# Reshaping a nanobody's interface with ribosomal protein bS20

The target is bS20, a protein of the small ribosomal subunit, here from Nitrospirota. The site is a largely helical surface toward its C-terminus, where aliphatic side chains lie among polar and charged ones.

Target sequence: MQTLAAKSAPKKNLSALKRDRQTEKRNERNRTERTKIKSVIKAVEASVKASEKDTSVSALQKAIKTISSASSKGIIHKNNASRKISRLTKKVNALSKTAEA

Starting nanobody (VHH): QVQLVESGGGLVQPGGSLRLSCAASGSDFSTNAMGWYRQAPGKQRELVAHITSGGRTDYADSVKGRFTISRDNAKNTVYLQMNSLKPEDTAVYYCNEKLTYDIFGRRIIVLINHSWGQGTQVTVSS

Co-folded model of the target and the binder:
Amino acid sequence: MQTLAAKSAPKKNLSALKRDRQTEKRNERNRTERTKIKSVIKAVEASVKASEKDTSVSALQKAIKTISSASSKGIIHKNNASRKISRLTKKVNALSKTAEA
Amino acid sequence: QVQLVESGGGLVQPGGSLRLSCAASGSDFSTNAMGWYRQAPGKQRELVAHITSGGRTDYADSVKGRFTISRDNAKNTVYLQMNSLKPEDTAVYYCNEKLTYDIFGRRIIVLINHSWGQGTQVTVSS
Repeated sequence: MQTLAAKSAPKKNLSALKRDRQTEKRNERNRTERTKIKSVIKAVEASVKASEKDTSVSALQKAIKTISSASSKGIIHKNNASRKISRLTKKVNALSKTAEA
Repeated sequence: QVQLVESGGGLVQPGGSLRLSCAASGSDFSTNAMGWYRQAPGKQRELVAHITSGGRTDYADSVKGRFTISRDNAKNTVYLQMNSLKPEDTAVYYCNEKLTYDIFGRRIIVLINHSWGQGTQVTVSS
């Protein structure tokens, strides 16, 4: 009696599947970007701890680019990005008062 | 990454003049402050002159009134006009930038210079 309705009902689920696939891709991209952020912060902190001036500046430049890009993509809020960059910059600038390595 | 190439050095007599040039390659030259530095044998590198992106200048006391820093943003070039040269001005001269970023309305300045070039030798001797 209802053979015609059985085939058409599953097609309305295609829009939900597409949204789920797009959400999963967005979540994967966000996780990758946050991992990059953690990695670049760690690199700055390690080079500062070692008192390596040239390495610290290079690591800071990369961190600024990575964090700013993530903010532009909406991965982190601009206030969070600004705070992270400011803290890292202060750590690097503290090396300006130490002996040349 | 910014590449900096210094030129214009040479041998001059006391009281002479030289004009140094620093060619920069990079997308952010016009936004960065630029400086000239020098290093004499056995001494630490020291700041000689500084120019902001807006053209404001500052000089080490030892060179005030004798040296003039300028920039040409169209050519991505910074100059140091050195007049009334003295033997104590003998050094390798380097240009470099202080990296400046505008992060959401906040100006961030990196105080440590990076990516030094070969420099240009200035020798002042009688």

Every structure and effect described here comes from computational prediction, not measurement. Residues are numbered sequentially along each chain.

The starting binder meets the target through CDR3, laying mostly hydrophobic side chains along the helices, while the backbones of its Ile109 and Leu111 hydrogen-bond to target Asn93. Each variant is built on, and compared with, the best design so far, the incumbent.

## I108E, L111H and H114F

Binder Ile108 rests on target Thr89, Leu111 on target Asn93, and His114 on target Asp54 and Val57. If these substitutions are made, the binder is predicted to bind worse.

The pose shifts. Glu108 hydrogen-bonds to target Ser82, but His111 keeps only the backbone bond and Phe114 finds no lasting partner. Lost packing may outweigh the new polar contact.

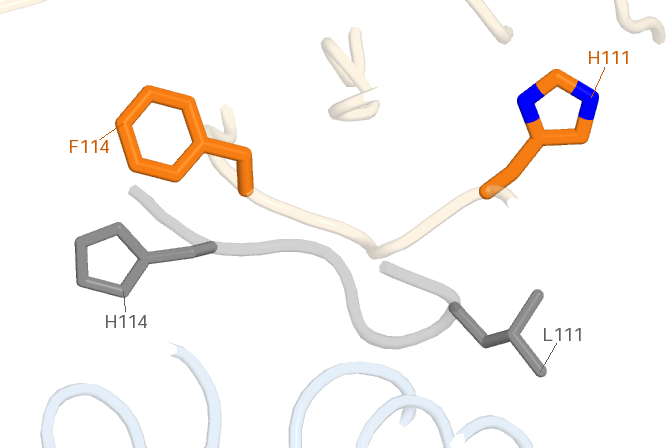
H114F and L111H, with the old binder laid onto the new pose, old side chains gray and new ones orange; target residues, otherwise blue, are too distant to draw. Only one of the repeated predictions is pictured each time, with dashes for its possible hydrogen bonds; the description keeps to bonds found in a majority of the models.

## L99F and L111I

Binder Leu99 lies against target Gln61, and Leu111 against target Asn93. As long as this pair is included, the binder is expected to fall far short of the incumbent.

No reliable pose emerges. The bulkier ring or the β-branched isoleucine might fit poorly, but their effects cannot be separated.

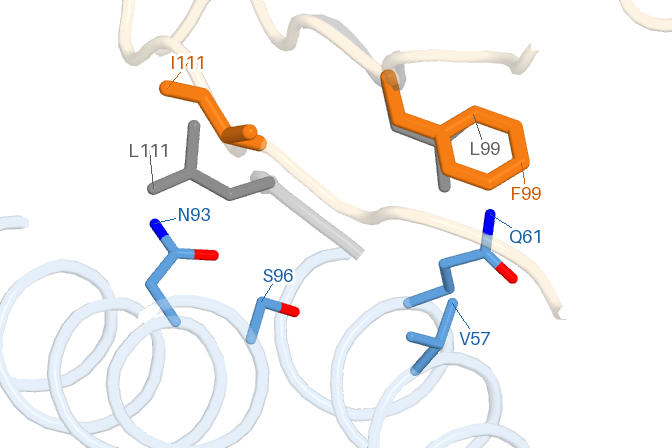
L111I and L99F beside target Val57, Gln61, Asn93 and Ser96.

## L99V, Y101F and I108L

Binder Leu99, Tyr101 and Ile108 touch target Gln61, Ile64 and Thr89, respectively. In this binder, the three substitutions sharply reduce predicted binding.

The complex cannot be modelled with confidence. Each change is conservative, and without contacts to inspect, the cause remains open.

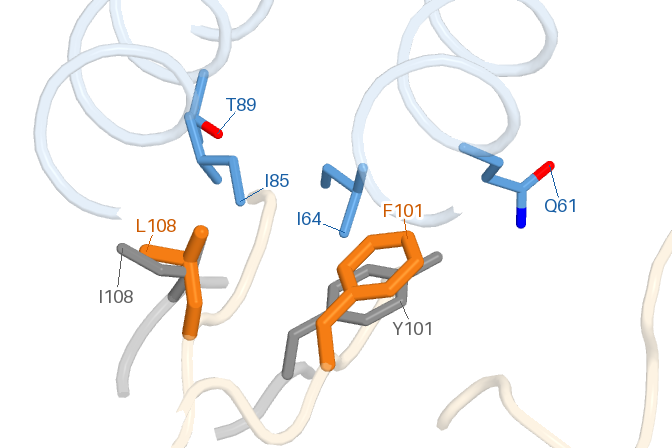
Y101F and I108L with target Gln61, Ile64, Ile85 and Thr89.

## D28S, G54D and K98A

Binder Asp28 in CDR1, Gly54 in CDR2 and Lys98 in CDR3 have no persistent contact with the target. If all three are replaced, the binder is predicted to bind far better, and this variant becomes the incumbent.

The new residues make no steady contact either, but the pose moves. Binder Tyr101 gains a hydrogen bond to target Gln61, Ile103 reaches target Ile64, and Ile108 reaches target Ile85, while Ile112 leaves target Lys53, Val92 and Leu95. The benefit looks indirect, perhaps through loop conformation or charge, and cannot be assigned to one substitution.

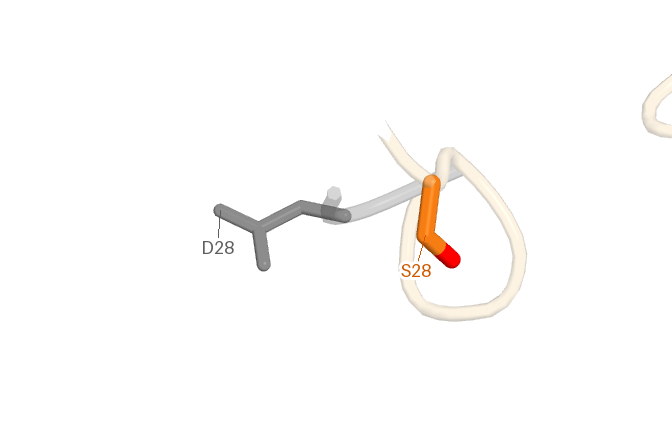
D28S, with the old binder laid onto the new pose and no target residue near enough to draw.

## F104Y and I112V

Binder Phe104 sits among target Ser68, Ser71, Lys78 and Ala81, and Ile112 touches target Val57. With both substitutions included, the binder is expected to track the incumbent closely, and neither is kept.

Tyr104 hydrogen-bonds to target Ser71 and still packs there and on Lys78, while Val112 only grazes target Lys53. The added bond may offset the reduced packing.

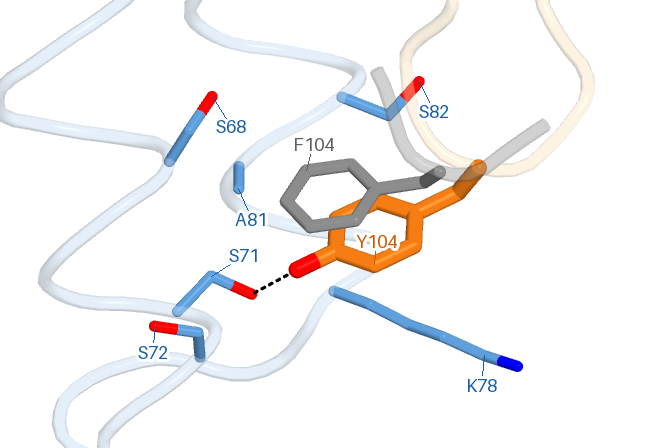
F104Y among target Ser68, Ser71, Lys78 and Ala81.

## L99S and L111R

Binder Leu99 contacts target Gln61. Leu111 leans on target Asn93, and its backbone now bonds to target Lys53 as well as Asn93. In this binder, the pair greatly weakens predicted binding.

There is no trustworthy pose. Both positions lose hydrophobic character, and arginine near target Lys53 could add charge repulsion.

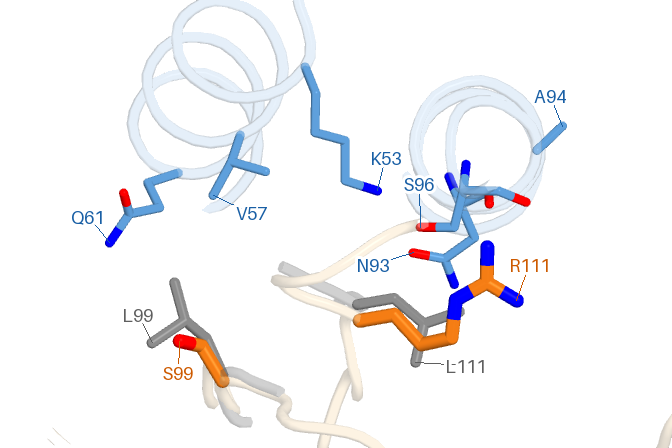
L111R and L99S laid onto the incumbent's pose, near target Lys53, Val57, Gln61 and Asn93.

## I108L and H114Y

Binder Ile108 covers target Ile85 and Thr89. His114 packs against target Lys53, hydrogen-bonds to target Asp54 and pairs backbones with target Lys97. If both are substituted, the binder is predicted to bind about equally well, so the incumbent stays.

Tyr114 preserves those interactions, and Leu108 additionally reaches target Ile64. However, binder Ile103 loses that same residue and Val110 loses target Val57, suggesting that packing is merely redistributed.

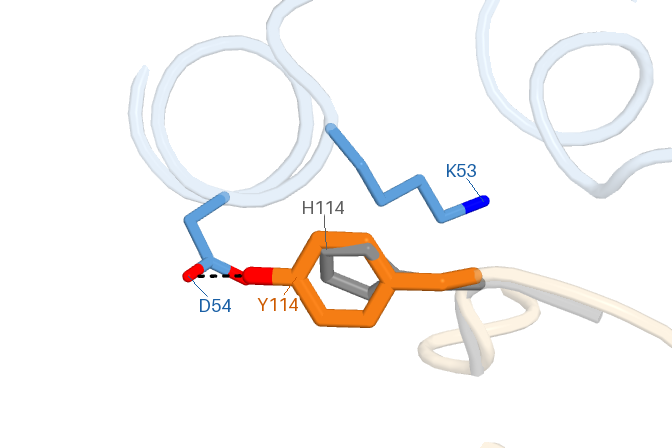
H114Y beside target Lys53 and Asp54.

## F104L, R106K and V110A

Binder Phe104 occupies the patch around target Ser71 and Lys78, Arg106 brushes target Ser82 and Ser86, and Val110 rests on target Val57 and Leu60. As long as these substitutions are present, the binder is expected to underperform the incumbent by a wide margin.

Its placement becomes uncertain. Shrinking two hydrophobic contact residues seems a likelier cause than exchanging one peripheral cation for another.

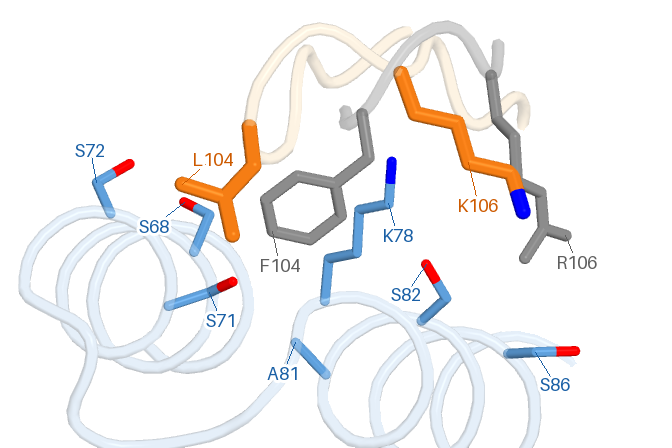
F104L and R106K laid onto the incumbent's pose, near target Ser71, Lys78, Ser82 and Ser86.

## L99V, Y101M and N113T

Binder Leu99 and Tyr101 share target Gln61, Tyr101 also touches target Ile64, and the Asn113 backbone bonds to target Ser96. In this binder, the substitutions leave predicted binding essentially unaltered and are not carried forward.

Val99 scarcely reaches target Gln61, but Met101 lies along target Gln61, Ile64 and Lys65, and Thr113 retains the backbone bond. Flexible methionine may compensate for both the shorter valine and the lost tyrosine hydrogen bond.

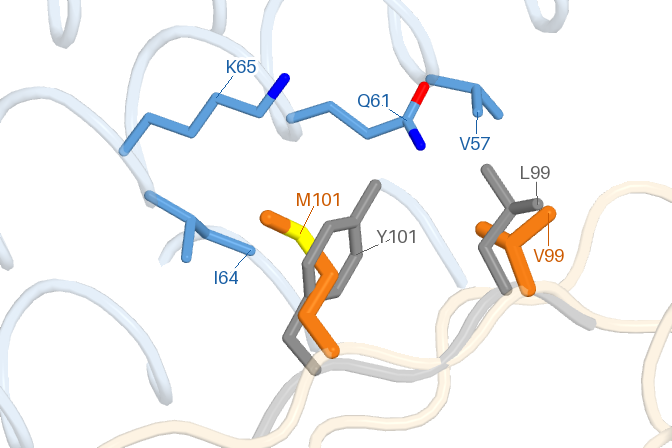
Y101M and L99V with target Val57, Gln61, Ile64 and Lys65.

## I103S and I112D

Binder Ile103 contacts target Ile64, and Ile112 contacts target Val57. If these substitutions are made, the binder is predicted to bind far worse.

No convincing pose remains. Serine and especially aspartate are costly to strip of water, which probably makes them poor partners for these aliphatic residues.

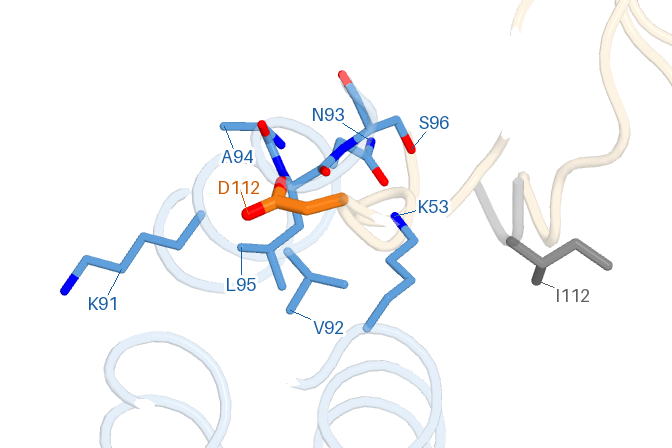
I112D laid onto the incumbent's pose, near target Lys53, Val92, Leu95 and Ser96.

## I108V and V110S

Binder Ile108 lies on target Ile85 and Thr89, and Val110 on target Val57 and Leu60. With this pair included, the binder is expected to trail far behind the incumbent.

The prediction settles on no dependable arrangement. A small hydroxyl side chain facing valine and leucine is the likelier liability, although this variant does not isolate it.

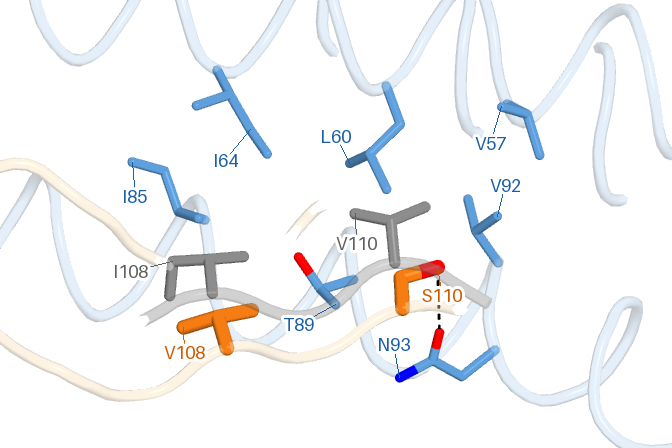
V110S and I108V with target Val57, Leu60, Ile85 and Thr89.

## I109S and L111S

Binder Ile109 and Leu111 both hold target Asn93 through their backbones; Leu111 also packs against it and bonds to target Lys53. In this binder, the two serines greatly reduce computed binding.

The backbone bonds all survive, but position 111 loses its packing and binder Val110 leaves target Val57. Those hydrogen bonds apparently need support from the surrounding hydrophobic side chains.

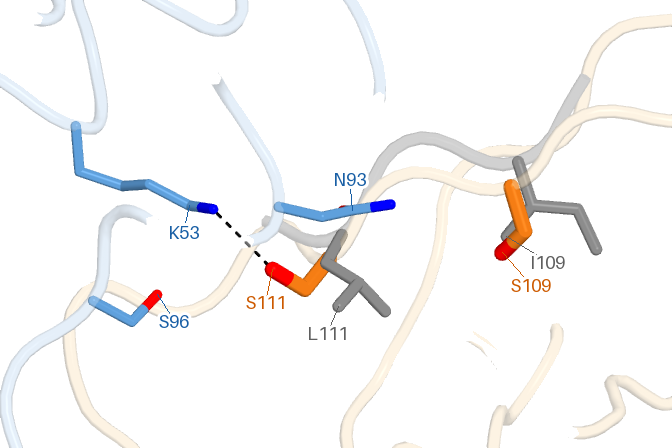
L111S and I109S beside target Lys53, Asn93 and Ser96.

## L99Q and L111Y

Binder Leu99 meets target Gln61, while Leu111 engages target Lys53 and Asn93. If glutamine and tyrosine take their places, the binder is predicted to bind much worse.

Gln99 only skims target Gln61, and Tyr111 keeps target Asn93 but loses the bond to Lys53. Binder Tyr101 also loses its hydrogen bond, and Ile103 and Val110 part from target Ile64 and Val57, respectively. One or both leucines may help seat the whole loop.

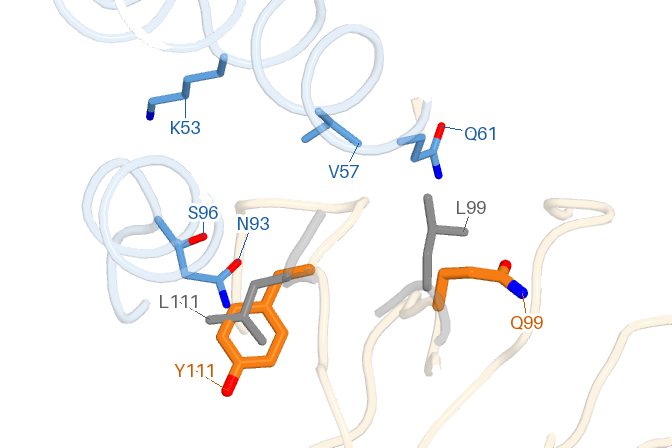
L111Y and L99Q near target Lys53, Val57, Gln61 and Asn93.

## F104Y and V110A

Binder Phe104 nestles by target Ser71 and Lys78, and Val110 against target Val57 and Leu60. As long as both substitutions are included, the binder is expected to fall well below the incumbent, a large loss.

No credible pose is found. Since F104Y is tolerated alongside I112V, suspicion falls on alanine, which is probably too short to fill the space Val110 occupies.

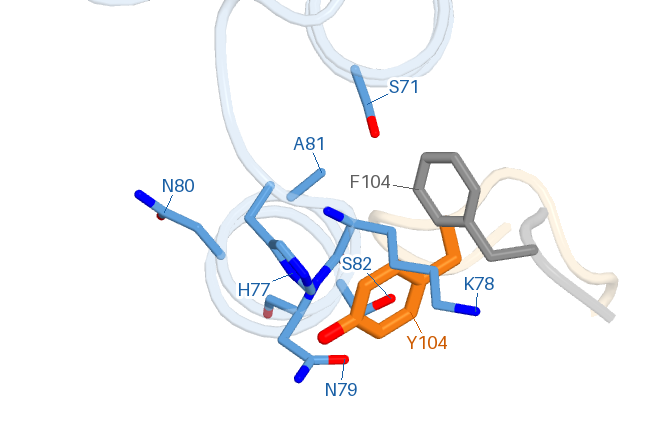
F104Y laid onto the incumbent's pose, near target Ser71, Lys78, Ala81 and Ser82.

## T100S and I108V

Binder Thr100 in CDR3 has no stable target contact, whereas Ile108 touches target Ile85 and Thr89. In this binder, the pair boosts predicted binding, and the variant becomes the incumbent.

Ser100 still has no steady partner, and Val108 keeps the same ones, so the contacts do not explain the gain. The result does strengthen the case against V110S in the earlier pairing with I108V.

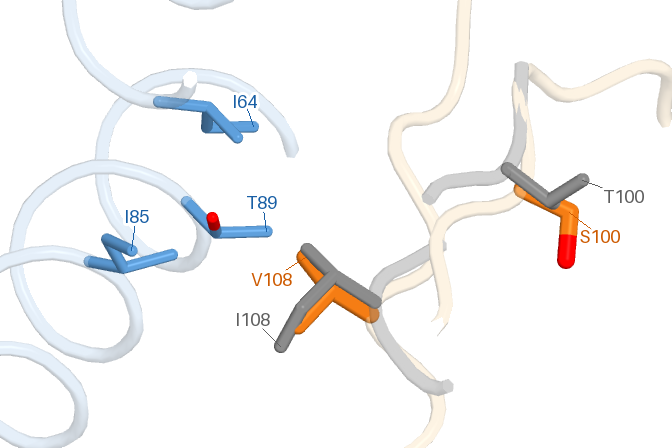
I108V and T100S with target Ile64, Ile85 and Thr89.

## L99G, F104N and R106K

Binder Leu99 rests on target Gln61, Phe104 spans target Ser68, Ser71, Lys78 and Ala81, and Arg106 grazes target Ser82. If these substitutions are made, the binder is predicted to bind far worse.

It can no longer be placed reliably. Glycine removes a side chain and loosens the backbone, while asparagine gives up the aromatic surface; either could be responsible.

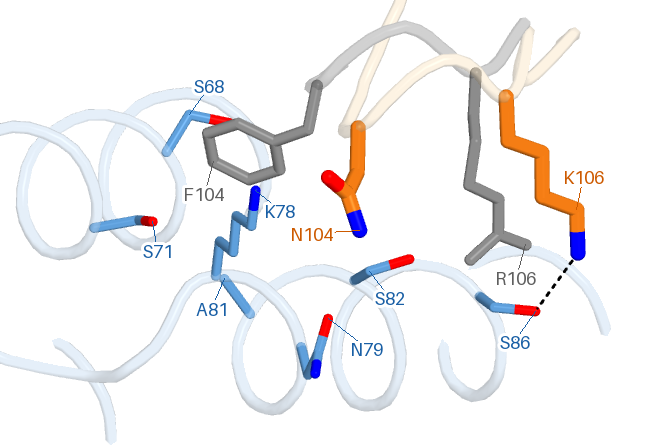
F104N and R106K among target Ser68, Ser71, Lys78, Ala81 and Ser82.

## F104L and N113F

Binder Phe104 contacts target Ser68, Ser71, Lys78 and Ala81, and the Asn113 backbone bonds to target Ser96. With both substitutions included, the binder is expected to underperform the incumbent severely.

Leu104 touches target Lys78, Ala81 and Ser82 but misses Ser68 and Ser71. Phe113 keeps the backbone bond, and binder Arg106 gains a hydrogen bond to target Ser82. Losing the ring's reach is a plausible cause, though bulk at 113 may contribute.

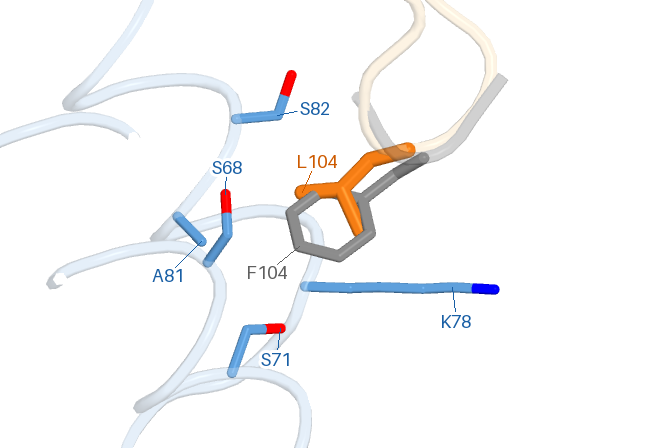
F104L beside target Ser68, Ser71, Lys78, Ala81 and Ser82.

## The final design: D28S, G54D, K98A, T100S and I108V

Best design overall: QVQLVESGGGLVQPGGSLRLSCAASGSSFSTNAMGWYRQAPGKQRELVAHITSDGRTDYADSVKGRFTISRDNAKNTVYLQMNSLKPEDTAVYYCNEALSYDIFGRRVIVLINHSWGQGTQVTVSS

This design is predicted to bind far better than the start, with a confidently modelled interface. CDR3 supplies most of it, joined by framework Trp116, which packs against target Ser96 and Thr98 and hydrogen-bonds to the target backbone at Ser96 and Lys97.

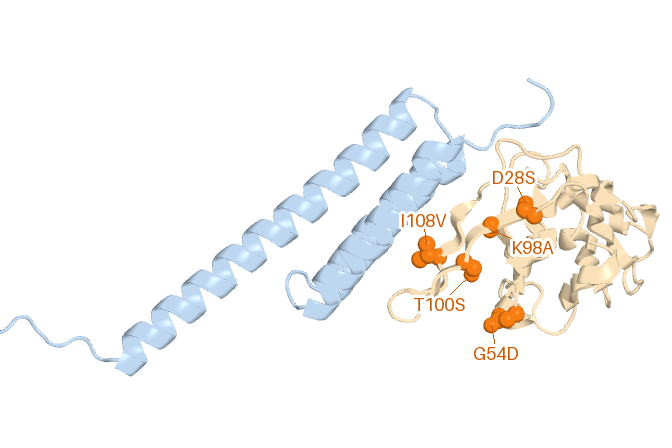
The final complex, with the target pale blue, the binder pale orange and side chains that differ from the start as orange spheres.

## What this target wants

The predictions favor a hydrophobic CDR3 spread along the helices. Binder position 110 suits valine against target Val57 and Leu60, and position 104 suits phenylalanine or tyrosine near target Ser71 and Lys78. Leucine is favored at 111 against target Asn93, as are aliphatic residues at 103 and 112, though these positions only ever change in combination. Backbone hydrogen bonds from binder 109, 111, 113, 114 and 116 complete the interface.

There is latitude where packing survives. In at least some combinations, the binder accepts valine, leucine or isoleucine at 108, tyrosine or histidine at 114, and methionine at 101 alongside valine at 99. Both predicted gains include substitutions at residues with no steady target contact, so such positions deserve attention too.

The predictions disfavor alanine or serine at binder position 110, loss of the ring at 104, and combinations that put polar or charged residues at 99, 103, 109, 111 or 112. Keeping the backbone hydrogen bonds does not appear to make up for losing the packing around them.